# Antibody mutations at the surface of a HipA N-terminal domain

The target, a HipA N-terminal domain-containing protein from Actinomycetes (possibly one domain of it): MTDLEALRRVRGADVYKAGCLAASITRAKGGGTEFAYLPGYSGDPVASTLPVDAAPVISASGSVPAFFAGLLPEGHRLTVLRRAVKTSVNDELSLLLAVGADAPGDVQVYPSADSS

The starting antibody Fv, heavy and light variable domains: VH: DVQLQESGPSLVKPSQTLSLTCSVTGDFLLVDPKSWIRKFPGNRLEYMGFVRKSGSTKYNPSLKSRISITRDTSKNQYYLDLNSVTTEDTATYYCANFPYIYWGQGTLVTVSA VL: DIVLTQSPATLSVTPGNSVSLSCRASQSVEPNLHWYQQKSHESPRLLIKYVSKLLSGIPSRFSGSGSGTDFTLSINSVETEDFGMYFCQQEYGGRYTFGGGTKLEIK

The site spanned the target's strand residues D14, Y16, G19, C20, L21, Y110 and P111, helical patches around A6 and A98, and loops carrying D102 and A113. Numbering is sequential along each chain rather than by an antibody scheme. Antibody residues are marked heavy or light; all others belong to the target. Every structure and binding effect here was computed, and none was tested experimentally.

## Light-chain loops and CDR-H1

The first design combined light N32->Q in CDR-L1 with light G93->K in CDR-L3, and it scored above the start. Light N32 had packed against C20 and L21 and hydrogen-bonded to the L21 backbone. The longer glutamine kept these contacts and also reached the G19 backbone. Light K93 packed on C20 and formed a backbone-to-backbone hydrogen bond with G19, where glycine had hardly made contact. Nearby, light Y50 gained contacts with D14 and Y16 but left L38, and light P31 left Y41. Fuller bonding along the strand edge probably helped, though neither mutation was isolated. Both were carried forward.

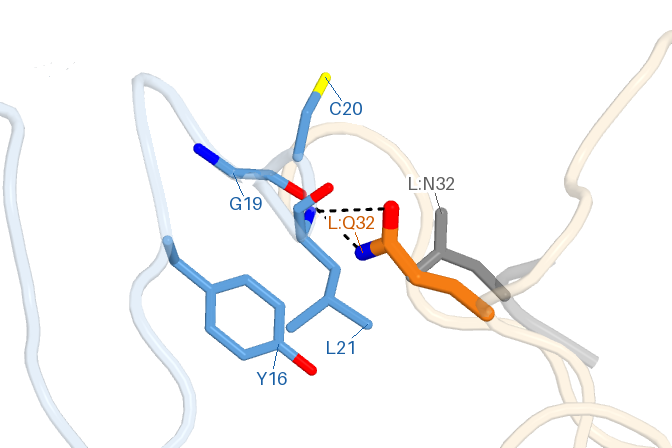
Light N32->Q beside target Y16, G19, C20 and L21, with the old side chain gray, the new one orange and target residues blue. Here and below, any dashes link polar atoms that lie close in one sampled model; only those that persist from model to model count as bonds in the text.

With heavy D27->S (CDR-H1), K53->Y (CDR-H2) and F98->Y (CDR-H3), plus light L55->Y (CDR-L2), predicted binding was about unchanged. Heavy position 27 lost its backbone hydrogen bond to T2, both new tyrosines at heavy 53 and light 55 only grazed the target, and heavy Y98 lay against Y110 as phenylalanine had. Heavy F28 left A6, and light K49 lost its salt bridge to D14. The added tyrosines found little new to grip, and the set was dropped.

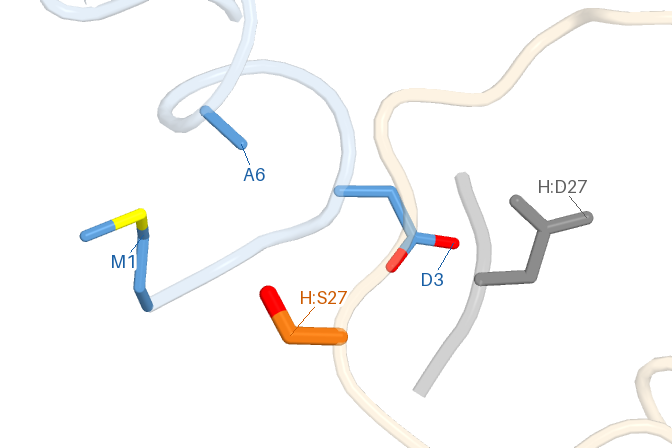
Heavy D27->S near target M1, D3 and A6.

Heavy G26->Y and P33->I, both in CDR-H1, ranked far lower than the best design so far. Heavy G26 had brushed M1 and T2, while heavy P33 had rested on A101 and Y110. No reliable pose emerged, so the new contacts were unknown. Proline restrains a loop, and losing it may have loosened that packing, but the tyrosine could also have contributed.

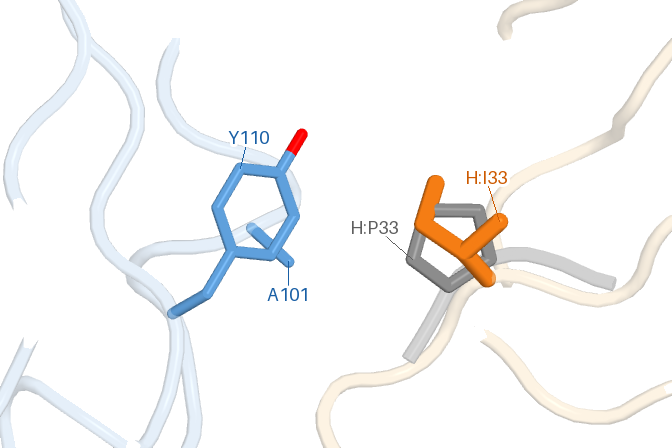
Heavy P33->I near target A101 and Y110, laid onto the earlier pose.

## CDR-H2 and the light-chain contacts

Pairing heavy R52->I in CDR-H2 with light G94->S in CDR-L3 was predicted to destabilize the complex greatly. Heavy R52 had hydrogen-bonded to the A101 backbone and lain against D102, whereas light G94 had only skimmed G19. The variant could not be placed with confidence. Isoleucine offers neither a hydrogen-bond donor nor a positive charge to that acidic loop, making it the likelier cause.

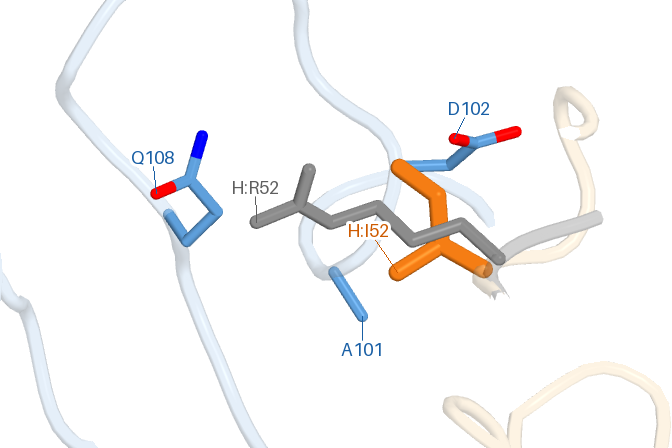
Heavy R52->I near target A101, D102 and Q108, laid onto the earlier pose.

Heavy F28->Y in CDR-H1 together with heavy R52->H also scored far below the best design so far. Heavy F28 had packed on A6, and tyrosine added only a hydroxyl. Histidine, shorter than arginine and mostly neutral, may have been unable to reach A101 or complement D102. With the pose uncertain, the two effects could not be separated.

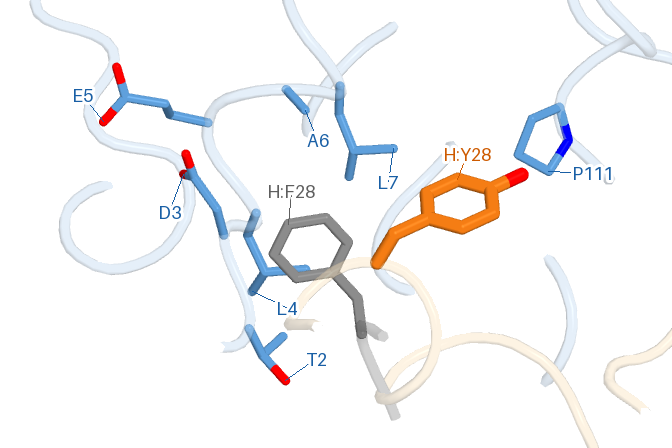
Heavy F28->Y near target D3, A6, L7 and P111, laid onto the earlier pose.

A design carrying heavy S54->D (CDR-H2) and light Y50->F (CDR-L2), K93->M and G94->F ranked about level with the best design so far. Heavy D54 kept the backbone hydrogen bond to D102 but lost serine's side-chain bond and brought like charges together. Light F50 still packed on D14 and L21, but without a hydroxyl it could not bond to D14 or Y16. The light K49 salt bridge also went. Meanwhile, light M93 preserved the backbone bond to G19, light F94 packed against Y16, G19 and Y110, and light P31 met L21. New packing may have offset the polar losses. These mutations were not kept.

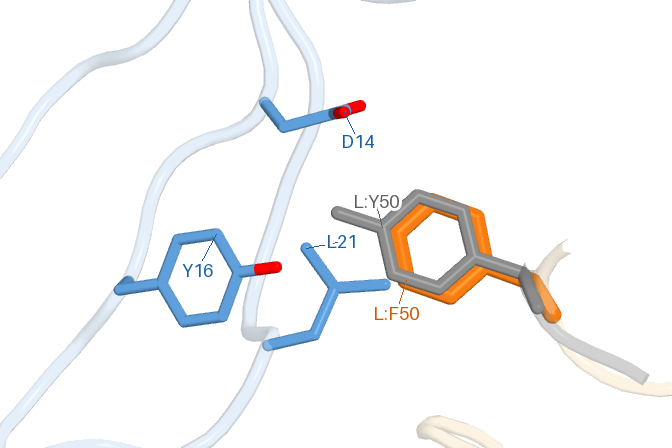
Light Y50->F beside target D14, Y16 and L21.

On its own, light E91->V in CDR-L3 made predicted binding much weaker. The glutamate had both packed against Y16 and hydrogen-bonded to it, and valine gave no dependable pose. A short, branched hydrocarbon cannot accept a bond from the tyrosine hydroxyl, which suggested that this polar contact was an anchor.

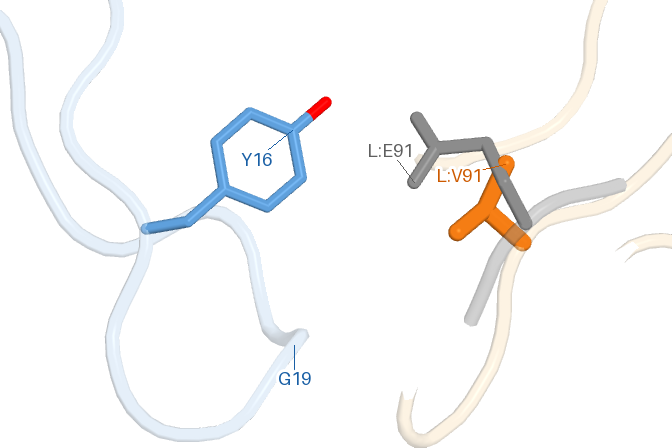
Light E91->V near target Y16 and G19, laid onto the earlier pose.

Heavy R52->Y with K53->H was predicted to diminish binding sharply, and the binding mode was left unresolved. Heavy K53 had been marginal to D102, but heavy R52 had held both A101 and D102. Two flexible cations beside an aspartate gave way to rings, which probably suited the loop less well in charge and shape.

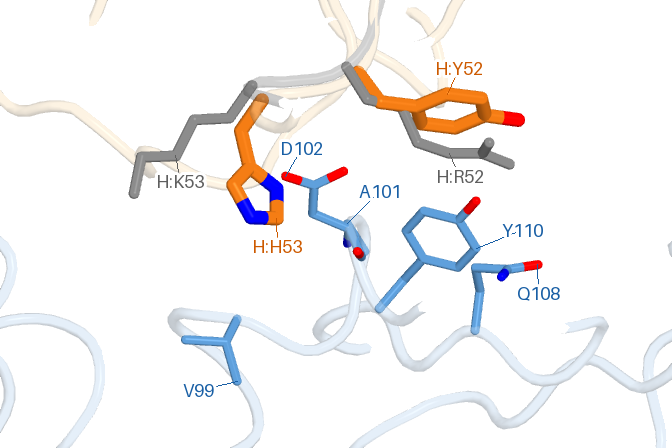
Heavy R52->Y and K53->H near target A101, D102 and Q108, laid onto the earlier pose.

Combining heavy R52->H and S56->N in CDR-H2 with light K49->L in the framework and light K93->R gave a design that ranked far lower. Besides the arginine at A101 and D102, it removed the light K49 salt bridge to D14. Heavy S56 had been peripheral to D102, and light K93 had bonded to G19 through its backbone, which arginine could in principle also do. No credible pose resulted; losing two cations near target aspartates was a plausible cause.

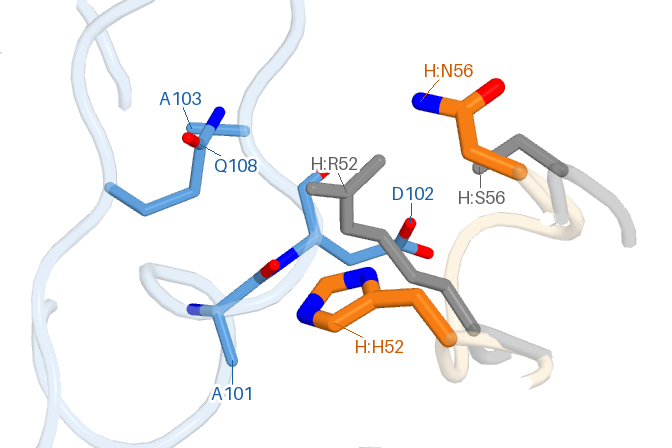
Heavy R52->H and S56->N near target A101, D102 and Q108, laid onto the earlier pose.

Predicted binding was far weaker for heavy S54->Y with light Y50->E, S56->P (CDR-L2) and K93->R, and the pose was indeterminate. Heavy S54 had hydrogen-bonded to D102, light Y50 to D14 and Y16, and light K93 to G19, while light S56 had packed on D114. Glutamate would have replaced a ring lying on L21 with a negative charge beside D14, and tyrosine might have crowded D102. No single mutation could be blamed.

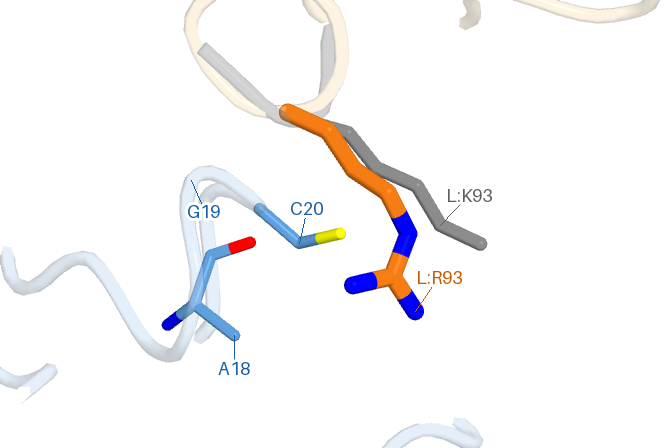
Light K93->R near target A18, G19 and C20, laid onto the earlier pose.

Heavy V31->L (CDR-H1) and R52->N, together with light E91->Q and K93->D, were predicted to destabilize the complex severely. The original residues had contacted A98, the A101–D102 loop, Y16 and G19–C20, respectively. The replacements had no trustworthy placement. Asparagine lacked arginine's reach and charge, and glutamine is a weaker hydrogen-bond acceptor than glutamate, so several contacts may have suffered at once.

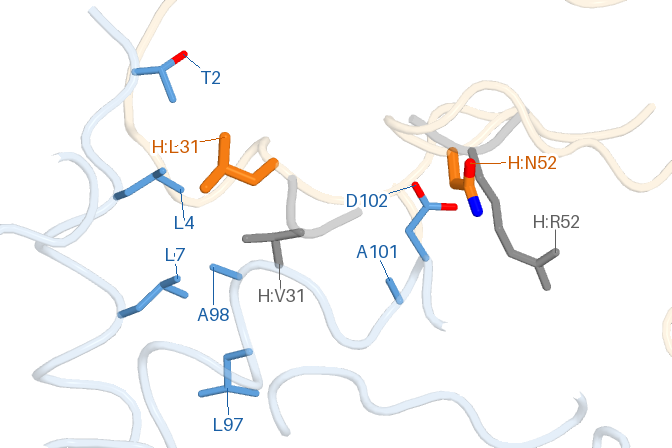
Heavy V31->L and R52->N near target L97, A98, A101 and D102, laid onto the earlier pose.

## CDR-H1, CDR-H3 and their neighbors

Heavy G26->F alone was predicted to boost binding. Glycine had brushed M1 and T2, yet phenylalanine made no consistent target contact. Elsewhere, heavy N76 came to pack on M1, and light K49 lost both its D14 salt bridge and its packing on A113. These contacts did not explain the gain. The mutation was carried forward, and this tolerance of a ring at heavy 26 pointed toward P33->I as the cause of the earlier pair's decline.

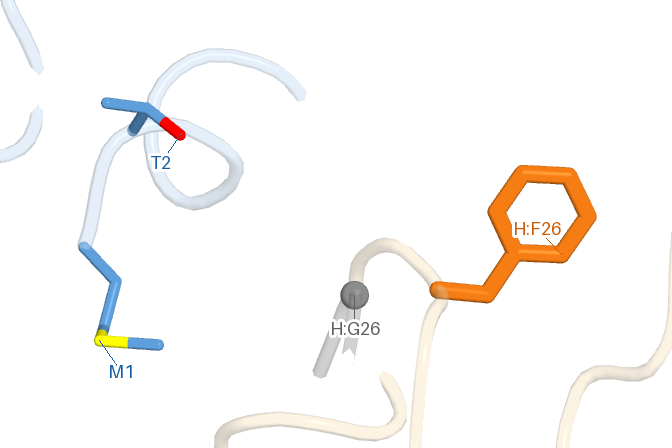
Heavy G26->F near target M1 and T2.

A design with heavy F98->Y, Y100->S and Y102->A in CDR-H3, plus light K93->H, scored far below the new best design so far and had no well-defined pose. Heavy F98 had packed on Y110, heavy Y100 had bonded to D14 and packed on S112, and light K93 had engaged G19 and C20. Heavy Y102 had no lasting contact. Since heavy F98->Y had appeared in a neutral design, suspicion fell more on the others, especially serine, whose hydroxyl has far less reach than tyrosine's.

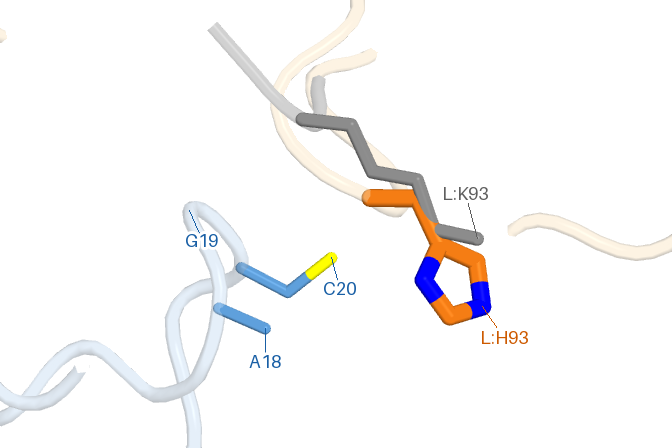
Light K93->H near target A18, G19 and C20.

The single mutation light K49->H ranked far lower. By this stage the framework lysine only skimmed S112, A113 and D114, yet histidine left the complex without a convincing pose. Direct contacts did not account for this. The lysine may have supplied useful charge near the target's aspartates or supported neighboring loops.

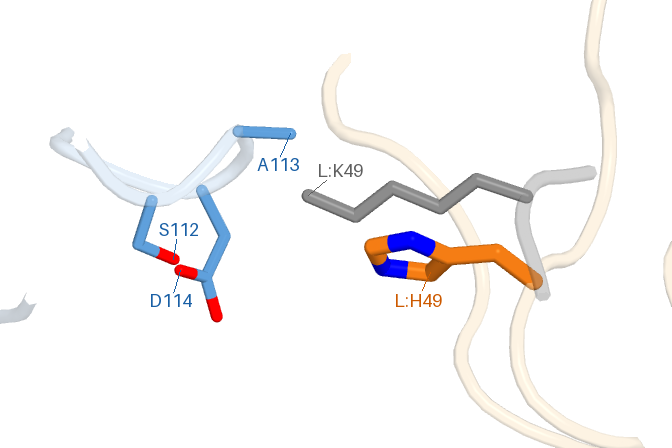
Light K49->H near target S112, A113 and D114.

Heavy V31->Q, P33->M and S54->K with light Q32->L were predicted to diminish binding greatly. Heavy V31 had packed on A98 and P111, heavy P33 on Y110, and heavy S54 had bonded to D102. Leucine could not reproduce the side-chain hydrogen bonds from light Q32 to the G19 and L21 backbones, while glutamine brought polarity to a nonpolar patch. The pose was uncertain, and any of the four could have contributed.

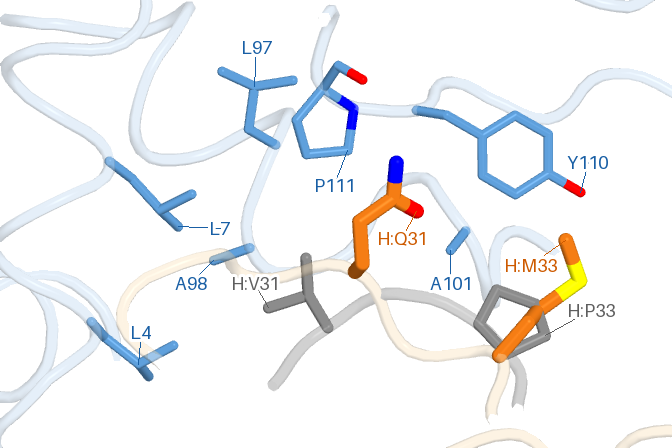
Heavy V31->Q and P33->M near target A98, Y110 and P111, laid onto the earlier pose.

With heavy Y100->L alone, predicted binding was much weaker. The tyrosine had hydrogen-bonded to D14 and packed on S112; the leucine variant could not be positioned reliably. Leucine kept hydrophobic bulk without a hydroxyl, and the earlier serine had kept a hydroxyl without the ring, suggesting that this position needed both reach and polarity.

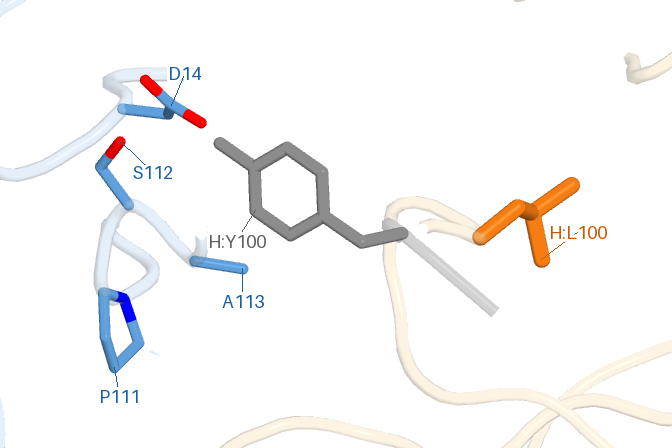
Heavy Y100->L near target D14, P111, S112 and A113.

Heavy F28->Y, D32->L (CDR-H1) and R52->K with light G94->N scored above the best design so far. Heavy F28 had been lying on A113, whereas the tyrosine packed against A6, L7, V10 and P111. Heavy L32 packed on Y110, which aspartate had only grazed. Heavy K52 stayed against D102 and bonded to the A101 backbone, a bond arginine had lacked in the preceding model. Light N94 remained marginal to G19, and heavy N76 left M1. Broader nonpolar packing with a retained cation probably helped, though no mutation could be credited alone. All four were kept.

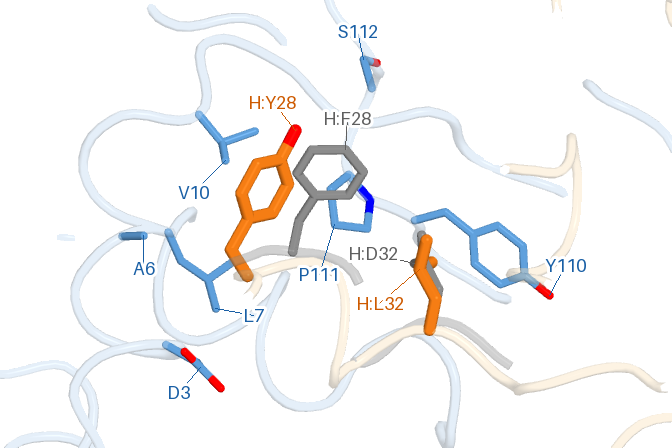
Heavy F28->Y and D32->L beside target A6, L7, V10, Y110 and P111.

## The whole interface

The best design overall carried heavy G26->F, F28->Y, D32->L and R52->K, and light N32->Q, G93->K and G94->N. It ranked far higher than the start, with a confidently predicted interface.

Its sequence: VH: DVQLQESGPSLVKPSQTLSLTCSVTFDYLLVLPKSWIRKFPGNRLEYMGFVKKSGSTKYNPSLKSRISITRDTSKNQYYLDLNSVTTEDTATYYCANFPYIYWGQGTLVTVSA VL: DIVLTQSPATLSVTPGNSVSLSCRASQSVEPQLHWYQQKSHESPRLLIKYVSKLLSGIPSRFSGSGSGTDFTLSINSVETEDFGMYFCQQEYKNRYTFGGGTKLEIK

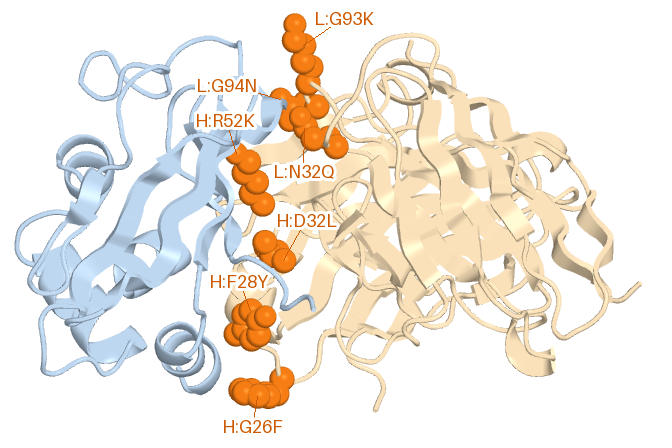
The final complex, with the target pale blue, the antibody pale orange and side chains that differ from the start as orange spheres.

The predictions favored hydrogen bonds along the target's strands: light Q32 to the G19 and L21 backbones, the backbone of light 93 to G19, and light E91 and Y50 to Y16. The nonpolar surface from A6 to Y110 and P111 suited aromatic or aliphatic side chains at heavy 28, 31, 32 and 98. The A101–D102 loop appeared to prefer a long, flexible cation at heavy 52 and a small residue at heavy 54. Phenylalanine at heavy 26 was favored without a clear contact to explain it.

The clearest mutations to avoid were light E91->V, light K49->H and heavy Y100->L, each predicted to weaken binding greatly by itself. Replacing heavy P33, or putting anything tried other than arginine or lysine at heavy 52, also accompanied large predicted losses, though always alongside other mutations.